An arginine on a helix of the manganese transport regulator from a Thermoproteota archaeon lay at the centre of the site studied here, flanked by leucines and by polar, mostly charged, side chains. A 68-residue minibinder directed at this surface was varied through a series of mutants, each made from and compared with the parent, the best design up to that point. All structures and effects on binding were computed, and none has been tested by experiment.

Target sequence: MCIIPILLIAMISKCSKRAVEDYLKTLIEKGGDRRYIRTSEVATRLNIKPPSVTEMFRRLQQLDLVEYKPGVGARLKAKGFKRALQIQRRSSLIQRFLEEILGLSEGEAKVEACKLEHVLSDKVMAAIEQILSSRKLGTLGENRNP

Starting binder sequence: SLNEALDVILDPVAEASYEARQQFLKVFDKYLDGADKEEVKADLLKLIDENDFSDEAKEKMREAVRNA

Co-folded model of the target and the binder:
């Protein structure tokens, strides 16, 4: 085993938590738990250069999050699928909190949720979930159509 | 919390067939869209029973849901 993989892992951890999470979220959105997603599909979706996607796919494979096949693409492994769903849930709960509690518009809440999903602690996320559940218990069909 | 229960459920779900995973994802989406907690728990328990998980996994998943 060479020293380079240790340094690569450190660089991934330091520089790329947000990037790792964005890639996993993209892969699950495109059905990456079922099929290989091409480098070009991810590059277009994330608005980044294909060589950067290829490099990240190799890093995700080293982390056991995807199976990457050059010329085919990347497919989520079980660990990557679980991680992708965890991030997707975080984003959705944050968006609901911003809309329902803080009164942001749908568009504003979506943008802000994308920023926050990578940085909020598990403790804060649990509190957000509790607030959303408590408000729901106190709400009686507030959607009153004219 | 139901969020913590979902984390427990995801281990065996991630290893499951695509069709089983899709069934669970629909329930997760209902939860995220604000569905009633007890309705989500009932839906999860039904899916756990209906899908081909080991007896050990099913009991672990049921415990997590019941405690949510």
């Amino acid at each position: 085993m060479c020293i380079i993989p240790i340094l690569l892992i450190a660089m991934i951890s330091k520089c790329s938590k947000r990037a790792v999470e964005d890639y996993l979220k993209t892969l699950i959105e495109k059905g990456g738990d079922r099929r290989y997603i091409r480098t070009s599909e991810v590059a277009t979706r994330l608005n980044i250069k294909p060589p950067s996607v290829t490099e990240m796919f190799r890093r995700l494979q080293q982390l056991d999050l995807v199976e990457y096949k050059p010329g085919v693409g990347a497919r989520l492994k079980a660990k990557g699928f679980k991680r992708a769903l965890q991030i997707q849930r975080r984003s959705s709960l944050i968006q609901r909190f911003l809309e329902e509690i803080l009164g942001l518009s749908e568009g504003e809440a979506k943008v802000e949720a994308c920023k926050l999903e990578h940085v909020l602690s598990d403790k804060v996320m649990a509190a957000i979930e509790q607030i959303l559940s408590s408000r729901k218990l106190g709400t009686l069909g507030e959607n009153r159509n004219p | 919390s139901l969020n913590e229960a979902l984390d427990v459920i995801l281990d065996p779900v991630a290893e499951a067939s695509y069709e089983a995973r899709q069934q669970f994802l629909k329930v997760f989406d209902k939860y995220l869209d604000g569905a009633d907690k007890e309705e989500v728990k009932a839906d999860l328990l039904k899916l756990i029973d209906e899908n081909d998980f080991s007896d050990e996994a099913k009991e672990k998943m049921r415990e997590a849901v019941r405690n949510a």

In the starting model, the binder's first helix ran along the target helix bearing that arginine, Arg89. Binder residues Asn3, Leu6 and Asp7 met the arginine, while Leu10, Asp11 and Ala14 continued past target Leu85, Lys82 and Ala78. From the second helix, Tyr18 and Arg21 reached a target loop containing Asp33 and Arg34, and Leu25, Phe28 and Leu32 lay along the stretch from target Phe81 to Leu93. Binder Ser1, Asn3 and Tyr31 made hydrogen bonds to target Glu129.

The first mutant, D7S, was predicted to bind worse than the parent. Asp7, in the binder's first helix, had formed a salt bridge with target Arg89 and a hydrogen bond with target Gln86. The mutant could not be placed reliably on the target, so its contacts were unknown, but a short, neutral serine would be a poor substitute for a carboxylate next to an arginine.

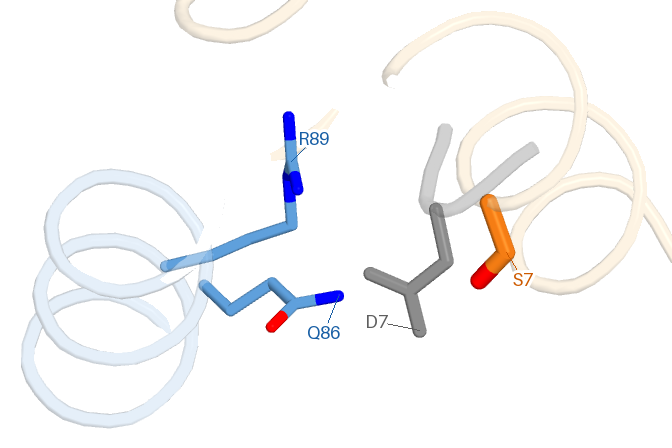
The D7S edit beside target Gln86 and Arg89, with the old side chain in gray, the new one in orange and target residues in blue. The close-ups each come from a single predicted structure, whose polar contacts are dashed; the description keeps to bonds found in a majority of the models.

D11W/Y18W/L32S was expected to reduce affinity greatly. In the parent, Asp11 had paired with target Lys82, Tyr18 had rested against target Arg34, and Leu32 had covered target Arg89, Ser92 and Leu93. The edits removed a charge, introduced bulky indole rings and shortened a hydrophobic side chain all at once. With no dependable model of the complex, the loss could not be apportioned among them.

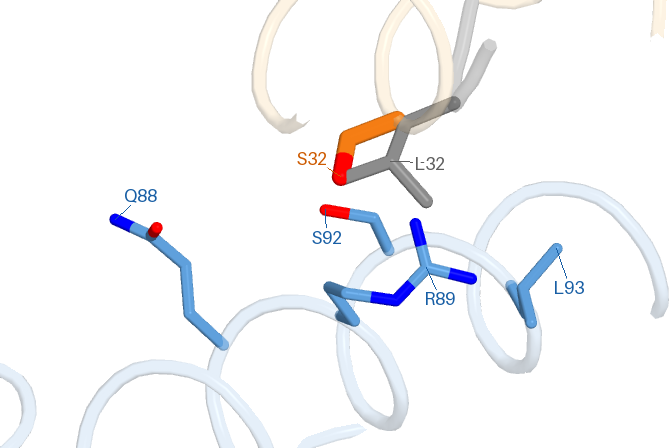
Binder edit L32S with target Gln88, Arg89, Ser92 and Leu93.

With L25W, the prediction was for worse binding. Leu25, in the second helix, had lain against target Phe81 and Leu85. Tryptophan would keep the position hydrophobic, but its broad, rigid ring may have been too large for the space, although the mutant's position on the target was too uncertain to confirm this.

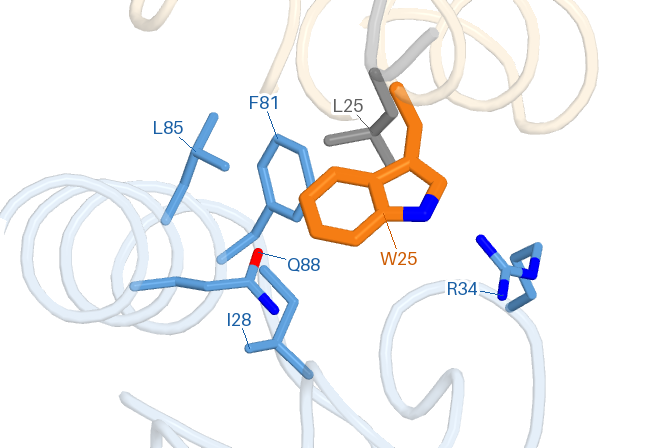
Binder edit L25W amid target Ile28, Arg34, Phe81, Leu85 and Gln88.

L2F/E15Y/L32K was likewise predicted to bind worse, and its mode of binding was unresolved. Leu2 and Glu15 of the first helix had only grazed target Glu129 and Ala78, respectively, whereas Leu32 had sat against target Arg89, Ser92 and Leu93. A lysine there might be repelled by the arginine, but either new aromatic ring could also have contributed.

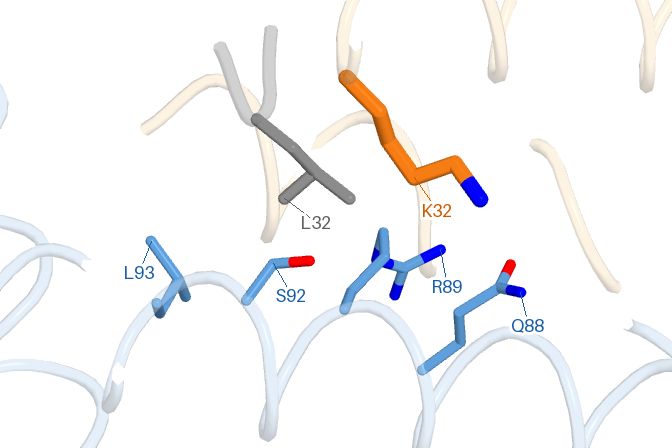
Binder edit L32K near target Gln88, Arg89, Ser92 and Leu93.

A large reduction in affinity was expected for L10W. Leu10 had fitted against target Lys82 and Leu85, where the binder's first helix crossed the middle of the site. No trustworthy arrangement emerged for the mutant, and the simplest inference was that a tryptophan in so central a position held the helices apart.

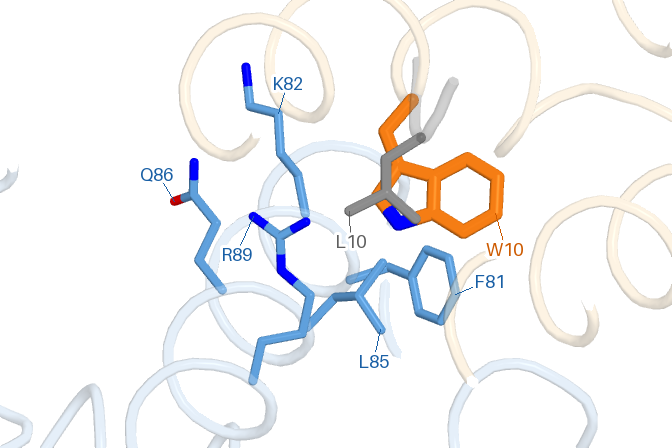
Binder edit L10W among target Phe81, Lys82, Leu85, Gln86 and Arg89.

R21H was predicted to bind worse. Arg21 had extended from the binder's second helix, along target Phe81, to form a salt bridge with target Asp33 and a hydrogen bond to its backbone. Histidine is shorter and mostly uncharged at neutral pH, and probably could not reproduce this link to the loop, though the modelled complex was too doubtful to show it.

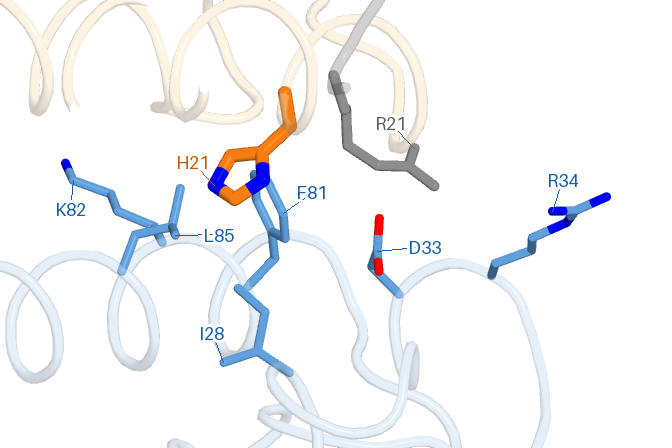
The R21H mutant laid onto the parent's pose, with target Ile28, Asp33, Arg34, Phe81, Lys82 and Leu85.

The edit D7G was expected to reduce affinity. Glycine offered no side chain to replace the bonds from binder Asp7 to target Gln86 and Arg89, and it also tends to loosen a helix. The new contacts could not be established, but the agreement with D7S pointed to the missing carboxylate as the common cause.

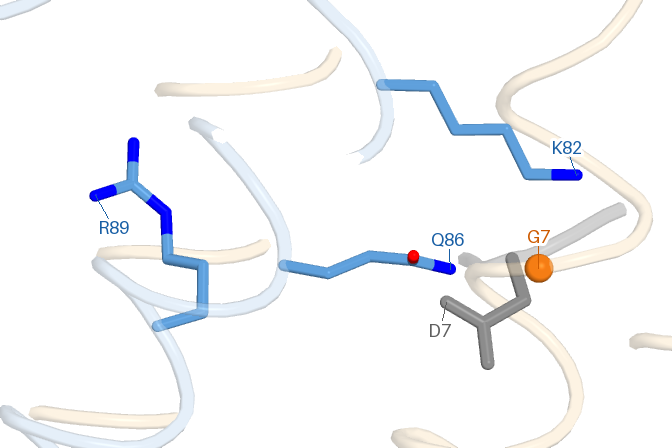
Binder edit D7G facing target Lys82, Gln86 and Arg89.

For D11Y, much worse binding was predicted. Asp11 of the first helix had lain against target Lys82 and formed a salt bridge with it. Although the mutant found no convincing placement, the result suggested that a large neutral ring could not stand in for this small acid. It also showed that an aromatic residue at position 11 could be costly by itself, which may partly explain D11W/Y18W/L32S.

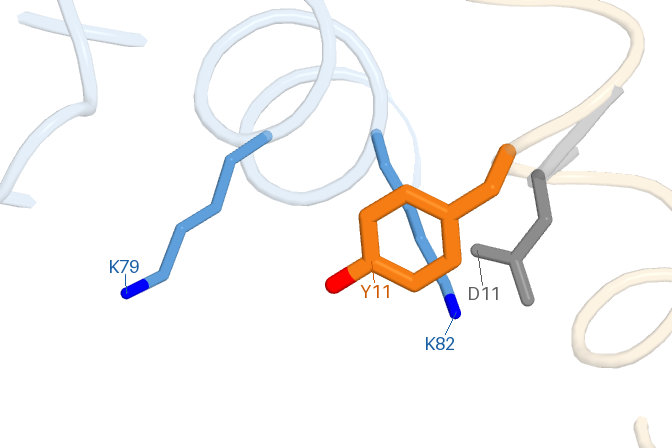
The D11Y mutant laid onto the parent's pose, with target Lys79 and Lys82.

L6I was expected to enhance affinity, and the mutant became the parent. Both the old leucine and the new isoleucine lay against target Arg89, so the contacts did not explain the gain. Isoleucine branches closer to the backbone and may have fitted the hydrocarbon stem of the arginine more closely.

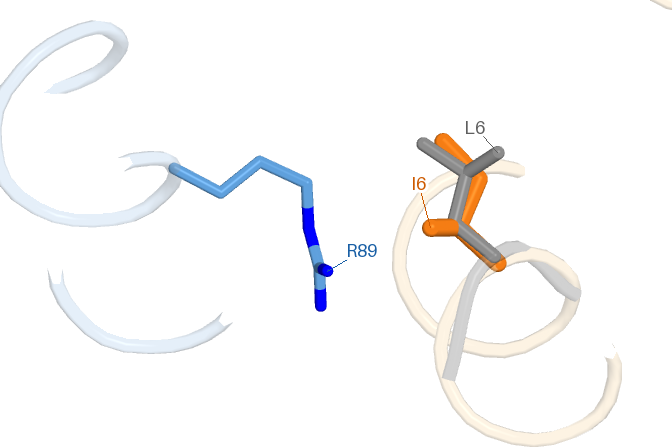
Binder edit L6I next to target Arg89.

The next mutant, L25K, was predicted to bind better and was carried forward. Binder Lys25 kept the contact that leucine had made with target Leu85 but gave up the one with Phe81, and no new bond accounted for the improvement. Taken with L25W, this suggested that the position suited a slender, flexible side chain, able to lay its methylene groups on the target and leave its charge in water.

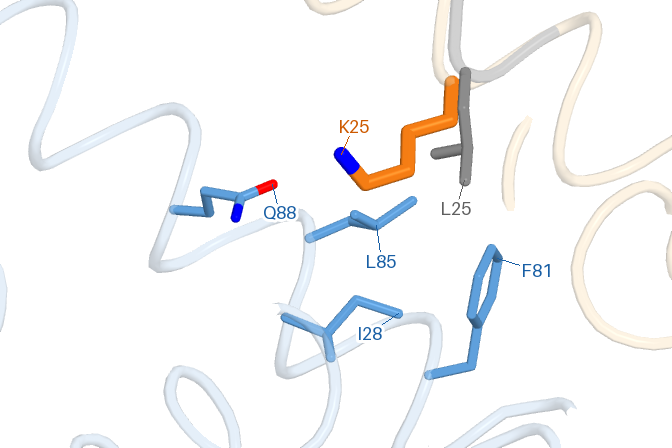
Binder edit L25K with target Ile28, Phe81, Leu85 and Gln88.

R21I was expected to reduce affinity sharply. Binder Ile21 still touched target Phe81, but the salt bridge and backbone hydrogen bond to target Asp33 were gone, and binder Lys25 lost contact with target Leu85. Hydrophobic contact with the phenylalanine was apparently no replacement for the charged tip of the arginine.

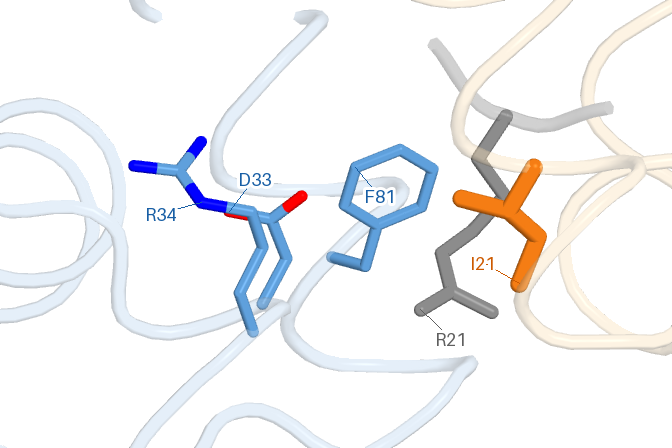
Binder edit R21I with target Asp33, Arg34 and Phe81.

Better binding was predicted for I9V/Y31F/L32S, which became the parent in turn. Position 9, in the first helix, had no persistent contact with the target before or after. In the second helix, Phe31 lacked the tyrosine's hydrogen bond to target Glu129, but remained against Glu129 and Leu93 and now also met Arg89. Ser32 gave up the leucine's contacts with target Arg89, Ser92 and Leu93, while a backbone hydrogen bond joined it to target Arg96. The smaller residue may have let the neighbouring ring settle against Arg89, but no single edit could be credited. L32S, also present in D11W/Y18W/L32S, was evidently tolerable in this setting.

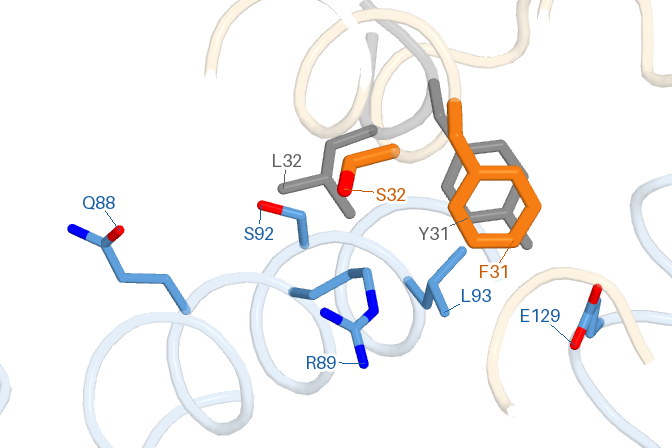
Binder edits Y31F and L32S with target Gln88, Arg89, Ser92, Leu93 and Glu129.

A14V was predicted to bind far worse. Ala14, in the first helix, had touched only target Ala78. Valine also met target Phe81 and Lys82, while the adjacent binder residue, Glu15, lost its contact with Ala78. The added contacts probably reflected crowding, with the branched side chain wedging apart surfaces that a methyl group had allowed to approach closely.

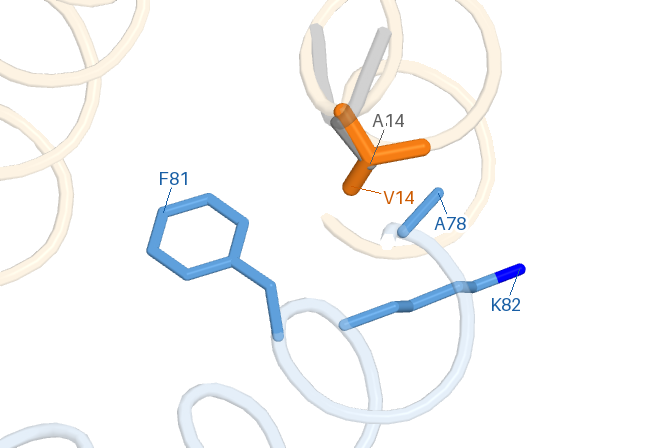
Binder edit A14V against target Ala78, Phe81 and Lys82.

The combination S1R/F31K/D33E was expected to reduce affinity substantially. Arg1, at the binder's N-terminus, lost the serine's hydrogen bond to target Glu129. Lys31 formed a salt bridge with that glutamate, but the ring's packing against target Arg89, Leu93 and Glu129 disappeared. Binder position 33 only brushed target Arg96 with either acid. Elsewhere, binder Asn3 gained a hydrogen bond to Glu129, Leu2 lost its backbone bond to the same residue, and Asp7 no longer lay closely against target Gln86. Removal of the ring was a plausible cause, although the edits were not tested separately.

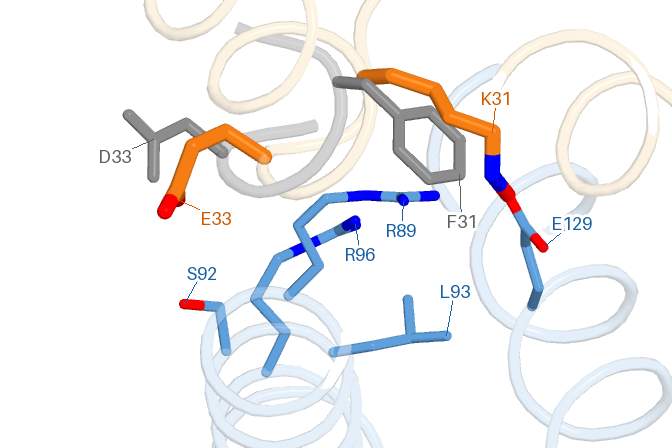
Binder edits F31K and D33E with target Arg89, Ser92, Leu93, Arg96 and Glu129.

E4K left the predicted affinity essentially unchanged and was not retained. Neither glutamate nor lysine at this position in the first helix made lasting contact with the target, which presumably explained why reversing the charge mattered so little.

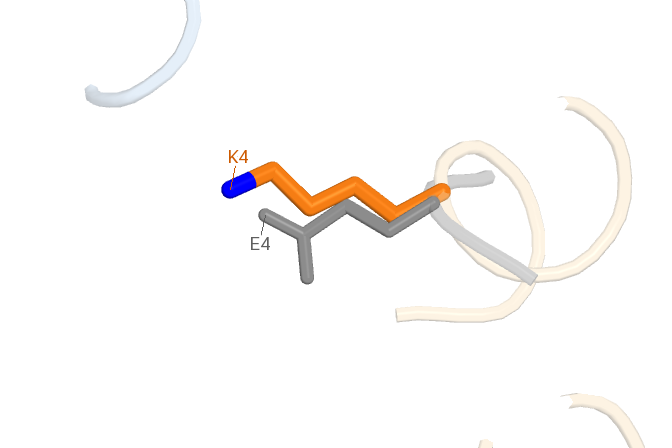
Binder edit E4K, with no target residue close enough to be drawn.

N3A/I6N/R21Q was predicted to bind much worse. In the parent, Asn3 had made a hydrogen bond to target Arg89 and a backbone one to Glu129, Ile6 had rested on Arg89, and Arg21 had engaged target Asp33 and Phe81. The edits thus disturbed both ends of the interface, and no credible complex was obtained from which to judge their separate effects.

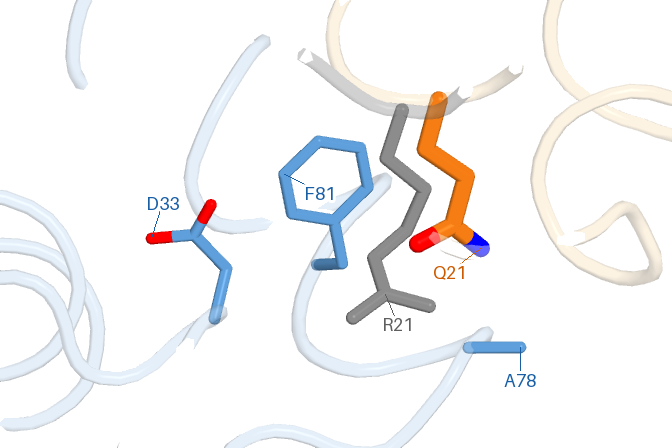
Binder edit R21Q with target Asp33, Ala78 and Phe81.

A steep fall in affinity was expected from I6Q. Glutamine still lay against target Arg89, but the surrounding contacts shifted. Binder Asn3 lost its hydrogen bond to Arg89, Asp7 its packing against target Gln86, and Ser1 its bond to target Glu129, meeting target Ala126 instead. Binder Asp29 gained a salt bridge with Arg89, while the like charge of binder Lys25 came close to that arginine. A compact hydrophobic residue at position 6 appeared to hold this network in register in a way that a polar amide did not.

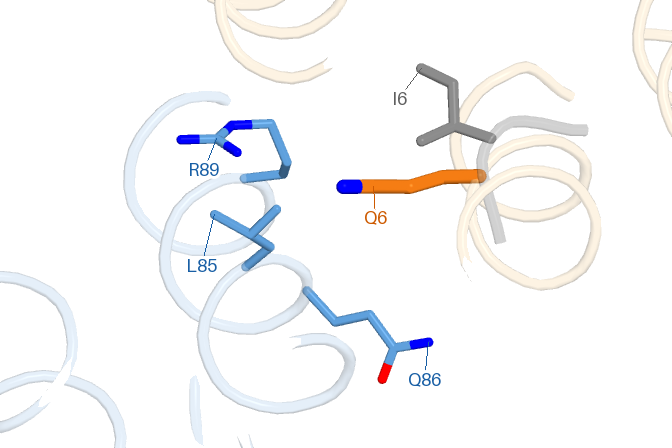
Binder edit I6Q with target Leu85, Gln86 and Arg89.

The mutant D7Y was predicted to bind far worse. Tyrosine stayed in contact with target Gln86 but made neither the hydrogen bond to it nor the salt bridge with Arg89. Binder Ser1 also lost its bond to target Glu129, and binder Phe31 parted from target Leu93. As with serine and glycine, the absent carboxylate was the likely cause, here perhaps compounded by bulk.

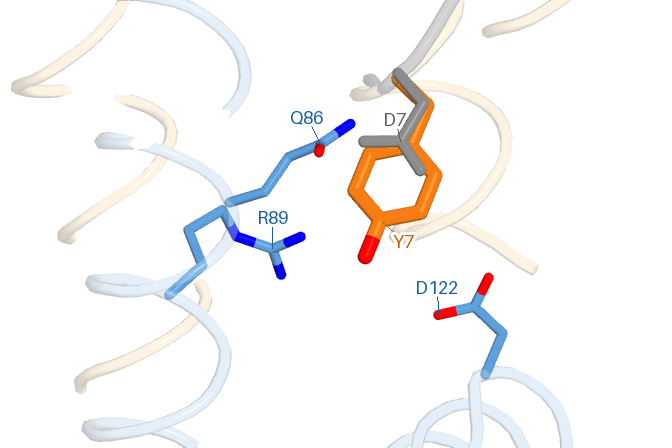
Binder edit D7Y with target Gln86, Arg89 and Asp122.

R21Q on its own was expected to reduce affinity. Binder Gln21 kept the contact with target Phe81 but formed neither of the arginine's bonds to target Asp33. Binder Glu15 drew away from target Ala78, and Asn3 came against target Leu93. Histidine, isoleucine and glutamine all lacked the reach and firm positive charge of arginine, which probably explained why each fared worse.

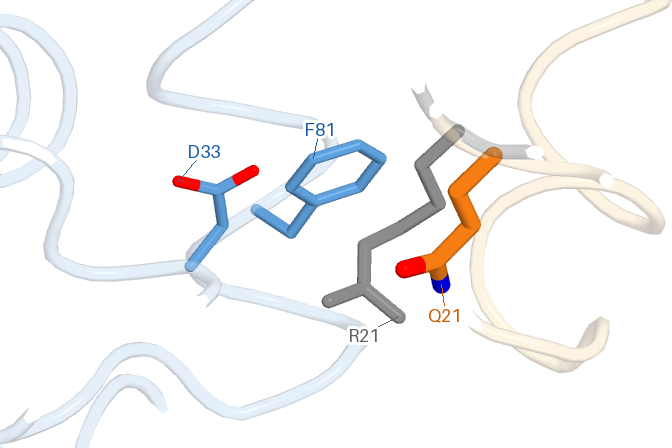
Binder edit R21Q beside target Asp33 and Phe81.

The best design overall carried L6I/I9V/L25K/Y31F/L32S. It was predicted to bind far better than the starting binder, and its interface was modelled with confidence.

Final binder sequence: SLNEAIDVVLDPVAEASYEARQQFKKVFDKFSDGADKEEVKADLLKLIDENDFSDEAKEKMREAVRNA

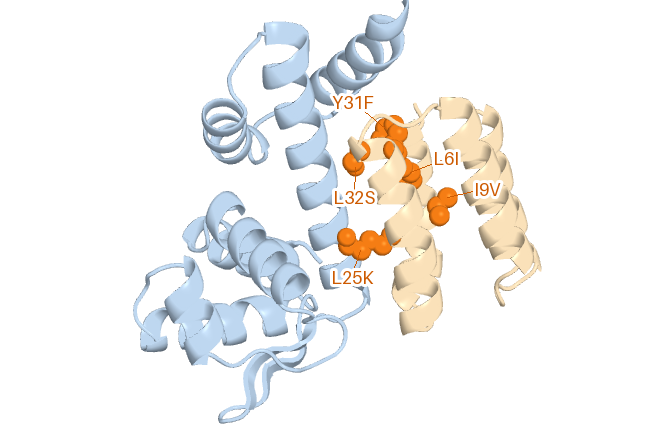
The final complex, with the target in pale blue, the binder in pale orange and the side chains that differ from the start as orange spheres.

The predictions favoured a binder that met the target's charges with complementary ones: aspartate at position 7 for target Arg89 and Gln86, aspartate at 11 for target Lys82, and arginine at 21 for target Asp33. Around these, they favoured closely fitted hydrophobic residues, namely isoleucine at 6 against target Arg89, leucine at 10 against target Lys82 and Leu85, and a small alanine at 14 opposite target Ala78. A flexible lysine suited position 25, beside target Leu85. Phenylalanine at 31, against target Arg89, Leu93 and Glu129, and serine at 32, near target Arg96, were supported only as a group with Val9, while position 4 tolerated either charge. The changes to avoid, on these predictions, were neutral replacements at 7, 11 or 21, a polar amide at 6, added bulk at 14, and large aromatic rings at 7, 10, 11 or 25.